The target is a glutaredoxin-like protein, and the binder is an antibody Fv with a heavy chain (HC) and a light chain (LC).

Target sequence: MSNHVTLYTTTWCPFCQRLTKALDRTNTPYTNIDVEQDLDAAAWVESVNDGNRVVPTVKYSDGTHATNPPASEVRRKLEELSS

Starting Fv: VH: DVQLQESGPSLVKPSQTLSLTCSVTGDSVSDDDWSWIRKFPGNRLEYMGYVSSKGNAYYNPSLKSRISITRDTSKNQYYLDLNSVTTEDTATYYCANTPLEYWGQGTLVTVSA VL: DIVLTQSPATLSVTPGNSVSLSCRASQSVLNYLHWYQQKSHESPRLLIKFAFLKESGIPSRFSGSGSGTDFTLSINSVETEDFGMYFCQQGKFPQPTFGGGTKLEIK

Modelled complex:
């Protein structure tokens, strides 16, 4: 399965849970990476957030990213990438 | 725009159960996790717990024997029940979404004989 | 439980001056530290999340810094609408806890 959307999250963060619940509610496909279990993922998140591990951070298949985006932005970007 | 509004009694007698309602508009109670927080005289804030989008609850261990947080998705409301209150439970009670981004206006509950 | 200690308890400032508010955690919370403003007769308002990230609509004069155990909320050129209480909140261990607050008042 080709995913355009990768979420960098922790399992306990309520901001992450809000985003994943909103995307799940609309059946929006994504890959989820737990940054506490993946040091390379954590390093990437820090590299795009001025050295800070800000979750959720979203990476798209076109190489762009978004820090703490609303679910509507993620869905809009996915539609763009899927066409 | 998510809006939350607390309602319930402003005065409760010691040993009774404090029961509050949070009415949610702009979102469905079934679609998120919903919290209760209280602020004591002297500005100390205490996180009390939440009810999940699946109906499961988490409670602050200091309250676990006395607290119940429930919801009614058909009314789009969730509830706080705090049993066996004392004057030390006098506080302003807030409902909020679980990231604590959207808060109700708060309701002062006084526990007094 | 993680104790958050805010200092000073009260900070008197003349509008136009800059201030820094401190929050210290009893153990590391990494960058999972959030800041709230509460004005009289209002509910708390989220200002800063993850120590650094401003919430939408928060003026540029607000900024956050720190990680681990020592955190700072800075307000450049305080305006009259900024007076009120400021709370820090850790969002990781073992459940959310709040600092005791700093009251920002007119000098």
């Amino acid at each position: 399965m080709s995913n355009h959307v990768t979420l960098y999250t922790t399992t306990w963060c309520p901001f992450c849970q809000r985003l994943t619940k909103a995307l799940d509610r609309t059946n929006t496909p994504y890959t989820n990476i737990d940054v506490e279990q993946d040091l390379d993922a954590a390093a990437w998140v820090e590299s795009v957030n001025d050295g800070n591990r800000v979750v959720p951070t979203v990476k798209y298949s076109d190489g762009t990213h978004a820090t703490n985006p609303p679910a509507s932005e993620v869905r809009r970007k996915l539609e763009e990438l899927s066409s | 725009d998510v809006q939350l509004q607390e309602s319930g009694p402003s005065l409760v007698k010691p040993s009774q159960t404090l029961s509050l309602t949070c009415s949610v508009t702009g979102d469905s109670v079934s679609d998120d996790d919903w919290s209760w927080i209280r602020k004591f005289p002297g500005n100390r804030l205490e996180y009390m717990g939440y009810v999940s989008s699946k109906g499961n609850a988490y409670y602050n261990p200091s309250l676990k024997s006395r607290i119940s947080i429930t919801r009614d998705t058909s009314k789009n409301q969730y509830y706080l029940d705090l049993n066996s209150v004392t004057t030390e439970d006098t506080a302003t009670y807030y409902c909020a979404n679980t990231p604590l981004e959207y808060w109700g206006q708060g309701t002062l509950v006084t526990v007094s004989a | 439980d993680i104790v958050l200690t805010q200092s000073p308890a009260t900070l008197s400032v003349t509008p136009g001056n800059s201030v820094s508010l401190s929050c210290r955690a009893s153990q590391s919370v990494l960058n999972y530290l959030h800041w709230y403003q509460q004005k009289s007769h209002e509910s708390p308002r989220l200002l800063i999340k993850f120590a650094f990230l401003k919430e939408s609509g928060i003026p540029s004069r607000f900024s956050g810094s720190g990680s681990g155990t020592d955190f700072t909320l800075s307000i450049n050129s305080v305006e009259t609408e900024d007076f009120g209480m400021y709370f820090c909140q850790q969002g990781k261990f073992p459940q959310p806890t709040f600092g005791g607050g700093t009251k920002l008042e007119i000098k």

The site comprises a helical face (Pro14, Phe15, Gln17, Arg18, Lys21, Arg25), the loop before it (Thr10, Trp12, Cys13), a second loop from Asn52 to Val55, and Thr67 and Asn68. Binder residues carry HC or LC and are numbered sequentially along each chain; unprefixed residues belong to the target. All structures and outcomes here are computed predictions, and real binding may differ.

With HC Asp33Tyr/Ser53Tyr, the modelled interface deteriorates. Neither this mutant nor the starting Fv is placed reliably on the target, so contacts cannot explain the difference. The starting Fv remains the incumbent, the best design so far and the parent of the next mutant.

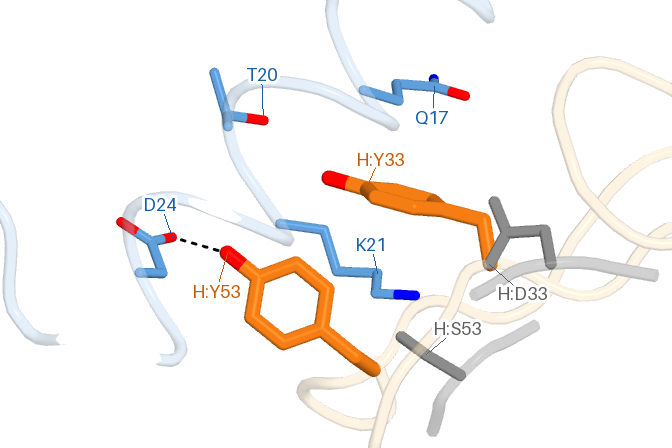
HC Asp33Tyr/Ser53Tyr near Gln17, Thr20, Lys21 and Asp24, with old side chains gray, new ones orange and target residues blue. In every panel, a dashed line is a polar contact in that particular model; the discussion ignores those that don't recur across predictions.

HC Thr98His improves the modelled interface and becomes the incumbent. The Fv now adopts a credible pose, with this CDR-H3 histidine against Pro14. Its flat ring plausibly offers the proline a broader packing surface than threonine can.

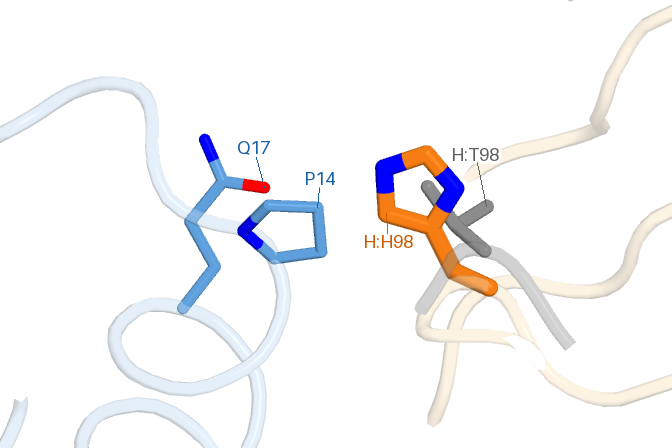
HC Thr98His with Pro14 and Gln17.

LC Phe50Leu makes the modelled interface deteriorate sharply and is dropped. The CDR-L2 phenylalanine rests on a hydrophobic patch formed by Phe15, Val54 and Val55, whereas the mutant has no dependable pose. Leucine is also nonpolar, so the patch seems to call for a particular size and shape as well.

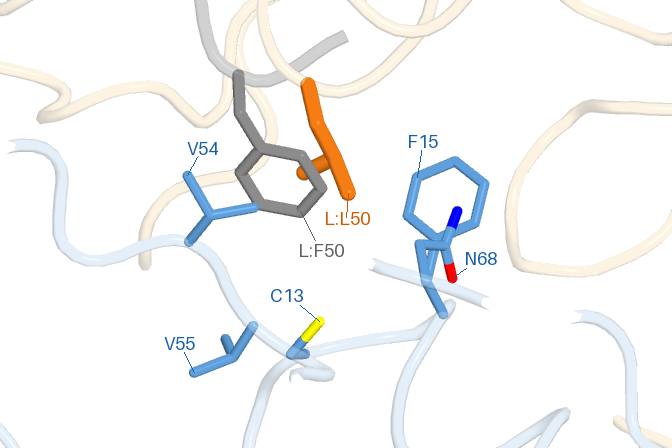
LC Phe50Leu with Cys13, Phe15, Val54 and Val55.

With HC Ser53Asp, the modelled interface improves, and the substitution is kept. The CDR-H2 serine hydrogen-bonds to Lys21; aspartate packs against that lysine and forms a salt bridge. The charge pairing apparently outweighs the loss of contact between LC Leu53 and Asn68.

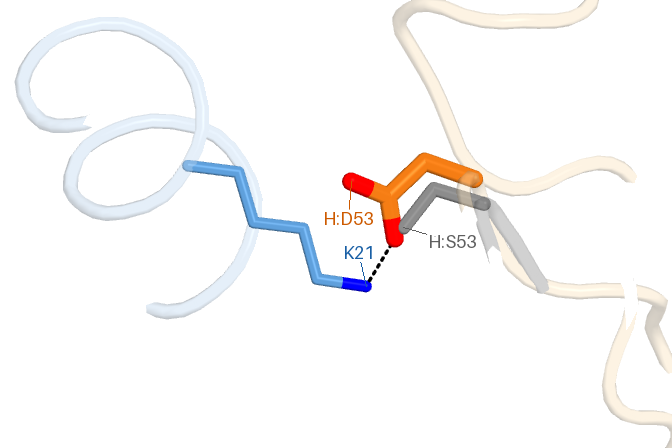
HC Ser53Asp with Lys21.

HC Pro99Leu causes the modelled interface to deteriorate, so the incumbent stands. Leucine meets Pro14, Phe15 and Arg18 as proline does, but the pose shifts, perhaps to accommodate its bulk. Contacts appear with Ala22, Arg25 and Ser72, while HC His98 leaves Pro14, HC Asp31 stops packing against Arg25, and LC Lys49 loses its hydrogen bond to Asn68.

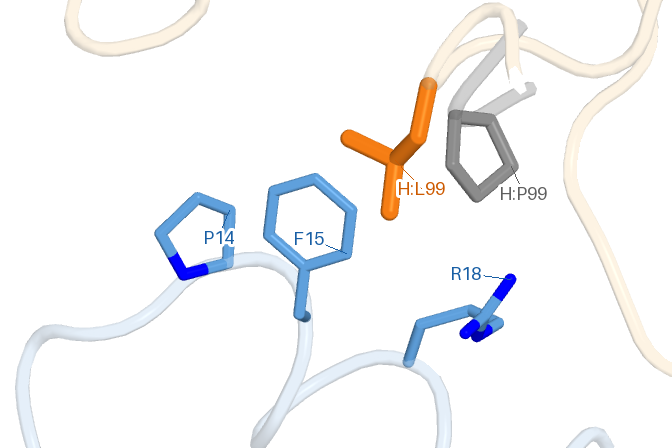
HC Pro99Leu with Pro14, Phe15 and Arg18, the old binder superimposed on the new pose.

In the LC Phe50Tyr mutant, the modelled interface deteriorates greatly. The incumbent's phenylalanine lies against Cys13, Phe15, Val54 and Val55, and adding one hydroxyl leaves the Fv without a reliable placement. The patch may tolerate neither the extra length nor the polarity, and phenylalanine stays.

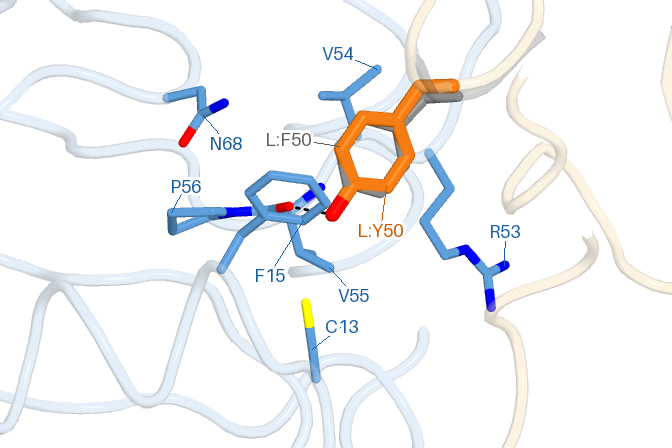
LC Phe50Tyr amid Cys13, Phe15, Val54 and Val55.

LC Lys92Arg leaves the modelled interface essentially unchanged and is not adopted. The CDR-L3 lysine leans on Trp12, while arginine only grazes Trp12 and Glu36, suggesting that this packing contributes little.

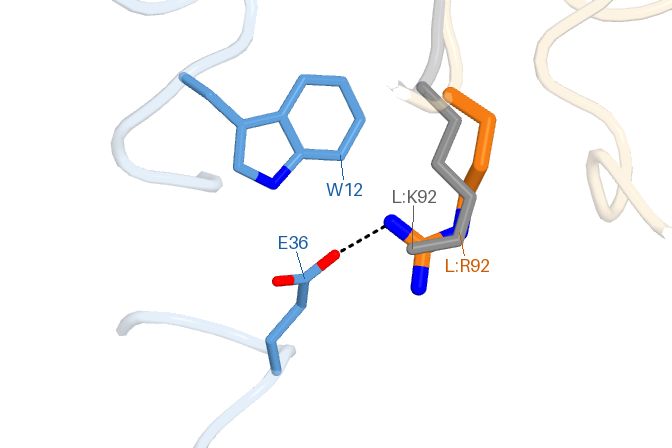
LC Lys92Arg with Trp12 and Glu36.

On substituting HC Pro99Trp, the modelled interface deteriorates severely, and the incumbent is retained. Proline fits against Pro14, Phe15 and Arg18, but no trustworthy pose emerges with tryptophan. As with leucine, the likely difficulty is limited room beside the helix.

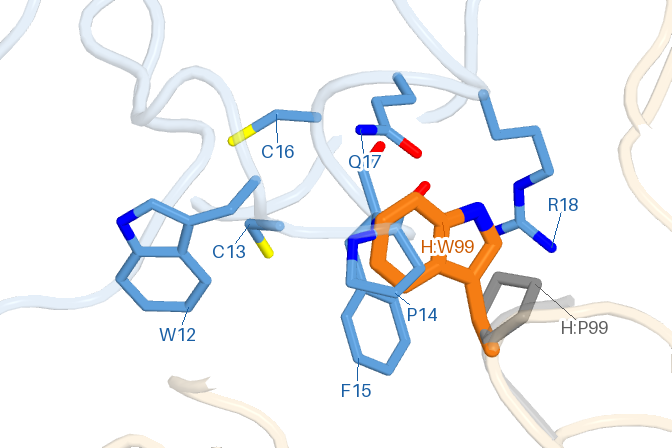
HC Pro99Trp superimposed on the earlier pose, with target residues Trp12 through Arg18.

LC Asn31Ser improves the modelled interface greatly and gives a new incumbent. The CDR-L1 asparagine merely brushes Asn52, Arg53 and Val54. Serine packs against Asn52 and hydrogen-bonds both to it and to the Arg53 backbone. The shorter side chain may let the light chain settle more closely: LC Tyr32 gains contact with Val55, LC Leu53 with Asn68 and LC Phe93 with Trp12, although HC Pro99 parts from Arg18.

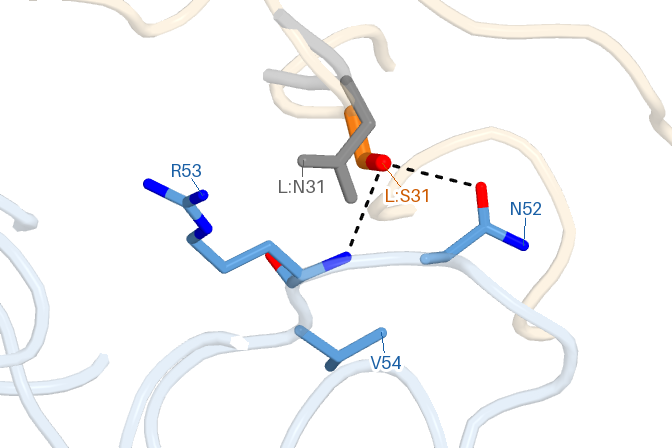
LC Asn31Ser with Asn52, Arg53 and Val54.

With HC Asp33Asn, the modelled interface deteriorates markedly, so aspartate stays. This CDR-H1 residue trades its salt bridge with Lys21 for a hydrogen bond to Gln17. LC Ser31 also loses its bond to the Arg53 backbone, and LC Phe93 leaves Trp12. Because aspartate and asparagine are nearly the same size, charge is probably what matters.

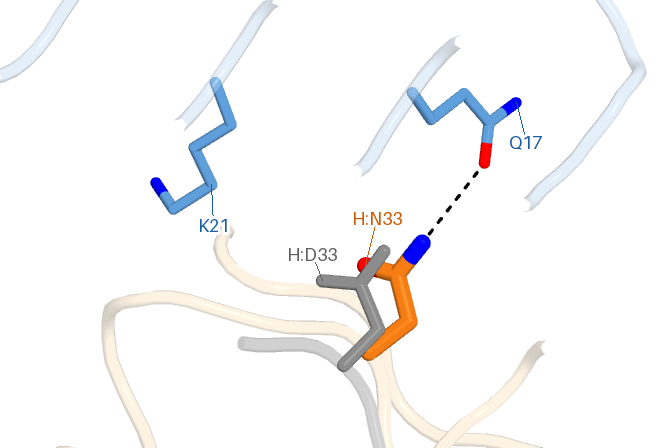
HC Asp33Asn with Gln17 and Lys21.

HC Asp31Glu/Asp33Asn likewise makes the modelled interface deteriorate steeply and is discarded. Glutamate preserves the salt bridge to Arg25 and touches Lys21, but the backbone hydrogen bond to Arg25 disappears. HC Asn33 again lacks the Lys21 salt bridge, and light-chain contacts with Trp12, Arg53 and Val55 are lost. Since HC Asp33Asn is very damaging alone, the glutamate's own effect is unclear.

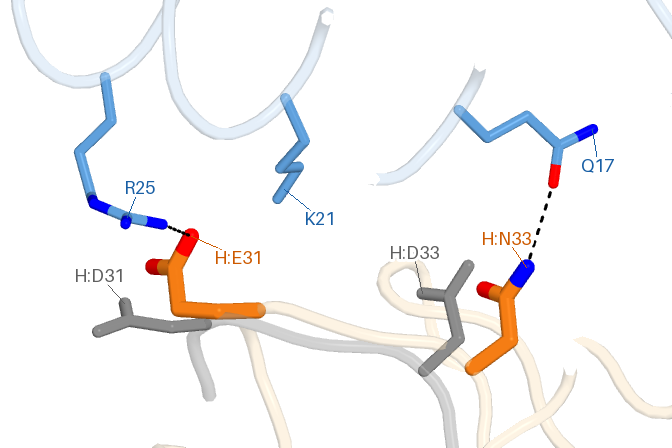
HC Asp31Glu/Asp33Asn with Gln17, Lys21 and Arg25.

After LC Phe52Tyr, the modelled interface is much the same, and the incumbent holds. Both rings touch Asn49 and Asn52, with tyrosine exchanging Val54 for Asp50. These largely polar surroundings seem to accept a hydroxyl without rewarding it.

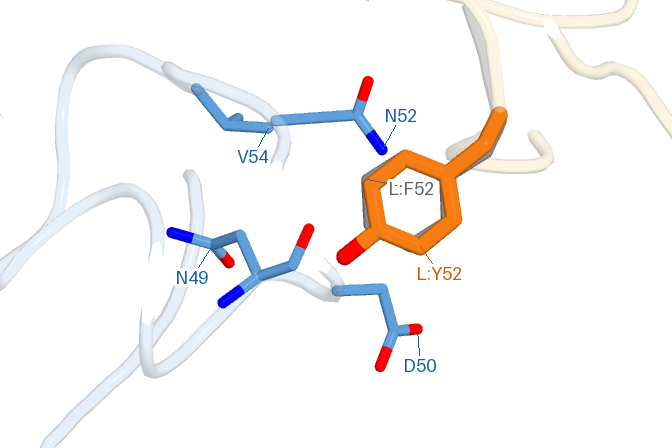
LC Phe52Tyr with Asn49, Asp50, Asn52 and Val54.

With HC Pro99Ser/LC Phe52Ala, the modelled interface improves, and both substitutions enter the incumbent. Serine keeps proline's contacts with Pro14 and Phe15. Alanine gives up the ring's packing against Asn49, Asn52 and Val54, retaining only a faint touch on Asn52, and LC Tyr32 leaves Val55. These contacts do not explain the gain, and neither substitution can be credited separately.

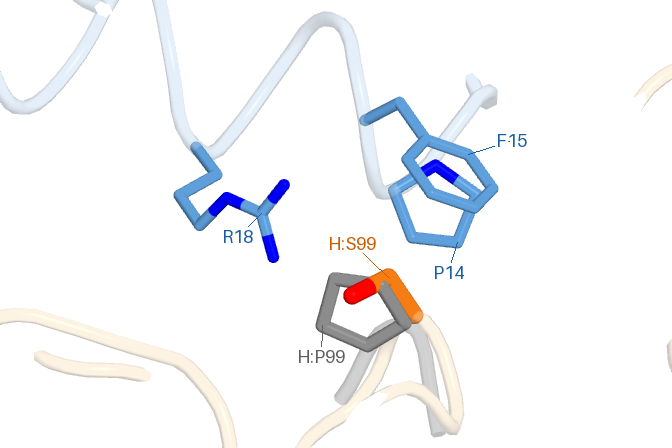
HC Pro99Ser with Pro14, Phe15 and Arg18.

HC Ser30Met makes no appreciable difference to the modelled interface and is set aside. Neither side chain engages the target consistently. Neighbouring HC Asp31 loses its backbone hydrogen bond to Arg25, apparently at little cost.

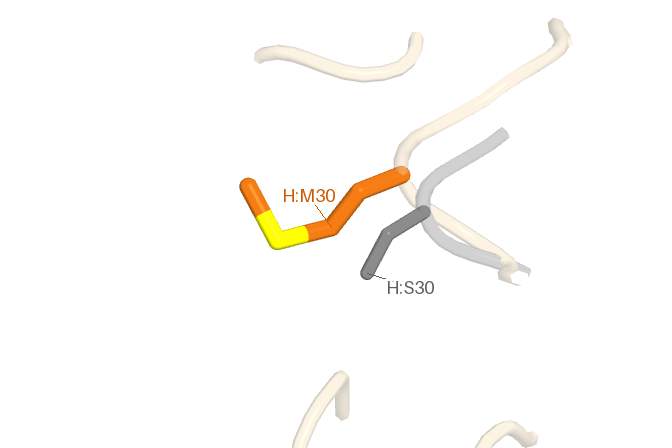
HC Ser30Met, with no target residue near enough to draw.

When LC Phe50Tyr is made in the present incumbent, the modelled interface again deteriorates greatly, and the mutant is rejected. This time tyrosine is placed against Phe15, Val54 and Val55 and hydrogen-bonds to the Val55 backbone. However, it loses Cys13, and LC Leu53 loses Asn68. The new bond seems a poor exchange for phenylalanine's fit.

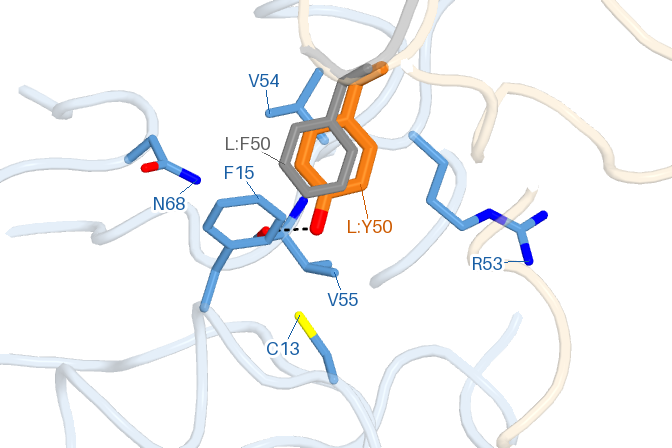
LC Phe50Tyr with Cys13, Phe15, Val54, Val55 and Asn68.

Under LC Phe50Asp, the modelled interface deteriorates sharply, leaving the incumbent in place. Aspartate bonds to the Val55 backbone but packs only against Val54. LC Tyr32 and LC Leu46 gain contacts, yet hydrogen bonds to Asn52 and Asn68 are lost. Removing water from a carboxylate in a nonpolar patch is probably costly.

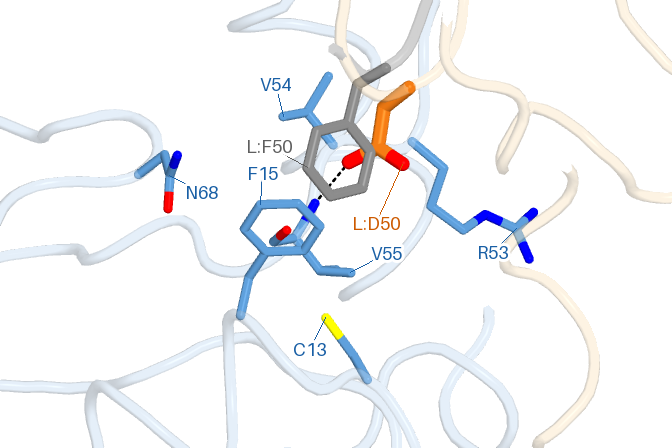
LC Phe50Asp with Cys13, Phe15, Val54, Val55 and Asn68.

LC Phe50His also makes the modelled interface deteriorate severely and is not kept. Histidine packs against Phe15 and Val54 and bonds to the Val55 backbone, but no longer packs against Cys13 or Val55. LC His34 gains Phe15, while LC Phe93 loses Trp12. A smaller, polar ring appears unable to stand in for a phenyl group.

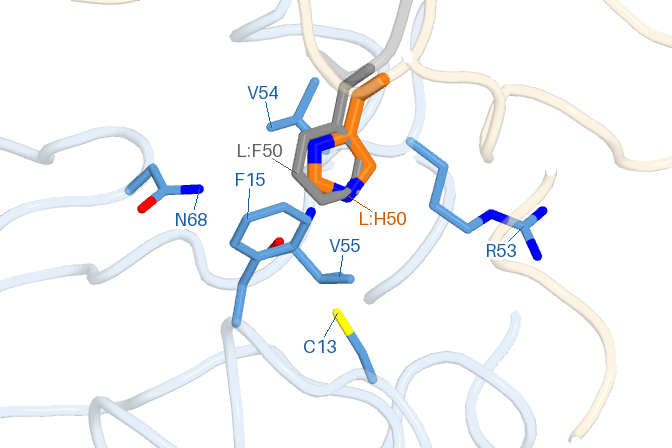
LC Phe50His with Cys13, Phe15, Val54 and Val55.

With LC Lys92Tyr, the modelled interface holds roughly steady, and lysine is retained. Tyrosine packs against Trp12, which the incumbent's lysine only skims. LC Tyr32 and LC Phe93 already contact that indole, so another ring may be redundant.

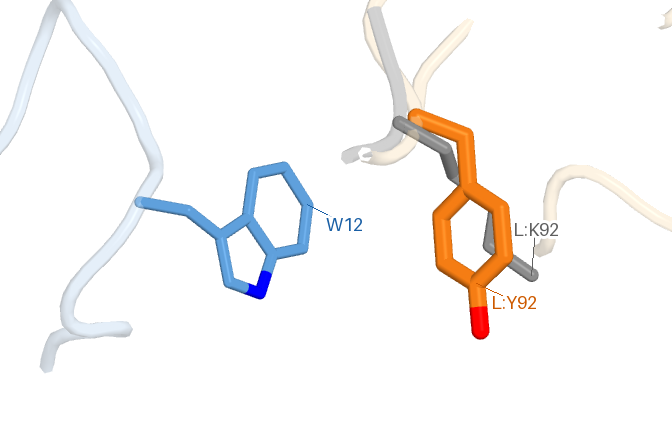
LC Lys92Tyr with Trp12.

The best design overall carries HC Ser53Asp/Thr98His/Pro99Ser and LC Asn31Ser/Phe52Ala. Its modelled interface is greatly improved over the start and is predicted with confidence.

Final Fv: VH: DVQLQESGPSLVKPSQTLSLTCSVTGDSVSDDDWSWIRKFPGNRLEYMGYVSDKGNAYYNPSLKSRISITRDTSKNQYYLDLNSVTTEDTATYYCANHSLEYWGQGTLVTVSA VL: DIVLTQSPATLSVTPGNSVSLSCRASQSVLSYLHWYQQKSHESPRLLIKFAALKESGIPSRFSGSGSGTDFTLSINSVETEDFGMYFCQQGKFPQPTFGGGTKLEIK

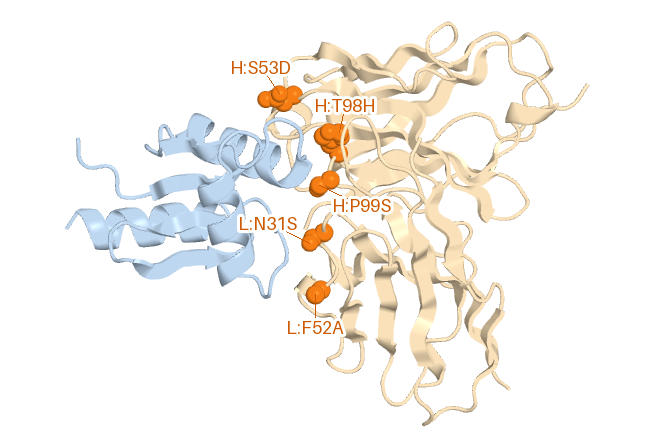
The final complex, with the target pale blue, the binder pale orange and side chains that differ from the start as orange spheres.

Against this target, the predictions favor acidic residues along the basic helix: HC Asp33 and HC Asp53 pair with Lys21, HC Asp31 with Arg25, and HC Glu101 with Arg18. Only the Lys21 pairings are supported by single substitutions. At Pro14 and Phe15, they favor HC His98 beside a compact residue at HC 99, where serine succeeds in combination with LC Ala52.

On the light chain, they favor the nonpolar ring of LC Phe50 against Cys13, Phe15, Val54 and Val55, and a small hydrogen-bonding serine at LC 31 for Asn52 and the Arg53 backbone. LC Tyr32 and LC Phe93 cover Trp12, while LC Lys49 and LC Leu53 meet Asn68. The predictions disfavor neutralizing HC Asp33, adding bulk at HC 99, or replacing LC Phe50 with leucine, tyrosine, histidine or aspartate, even when a hydrogen bond is gained. The substitutions tried at HC 30 and LC 92 matter little.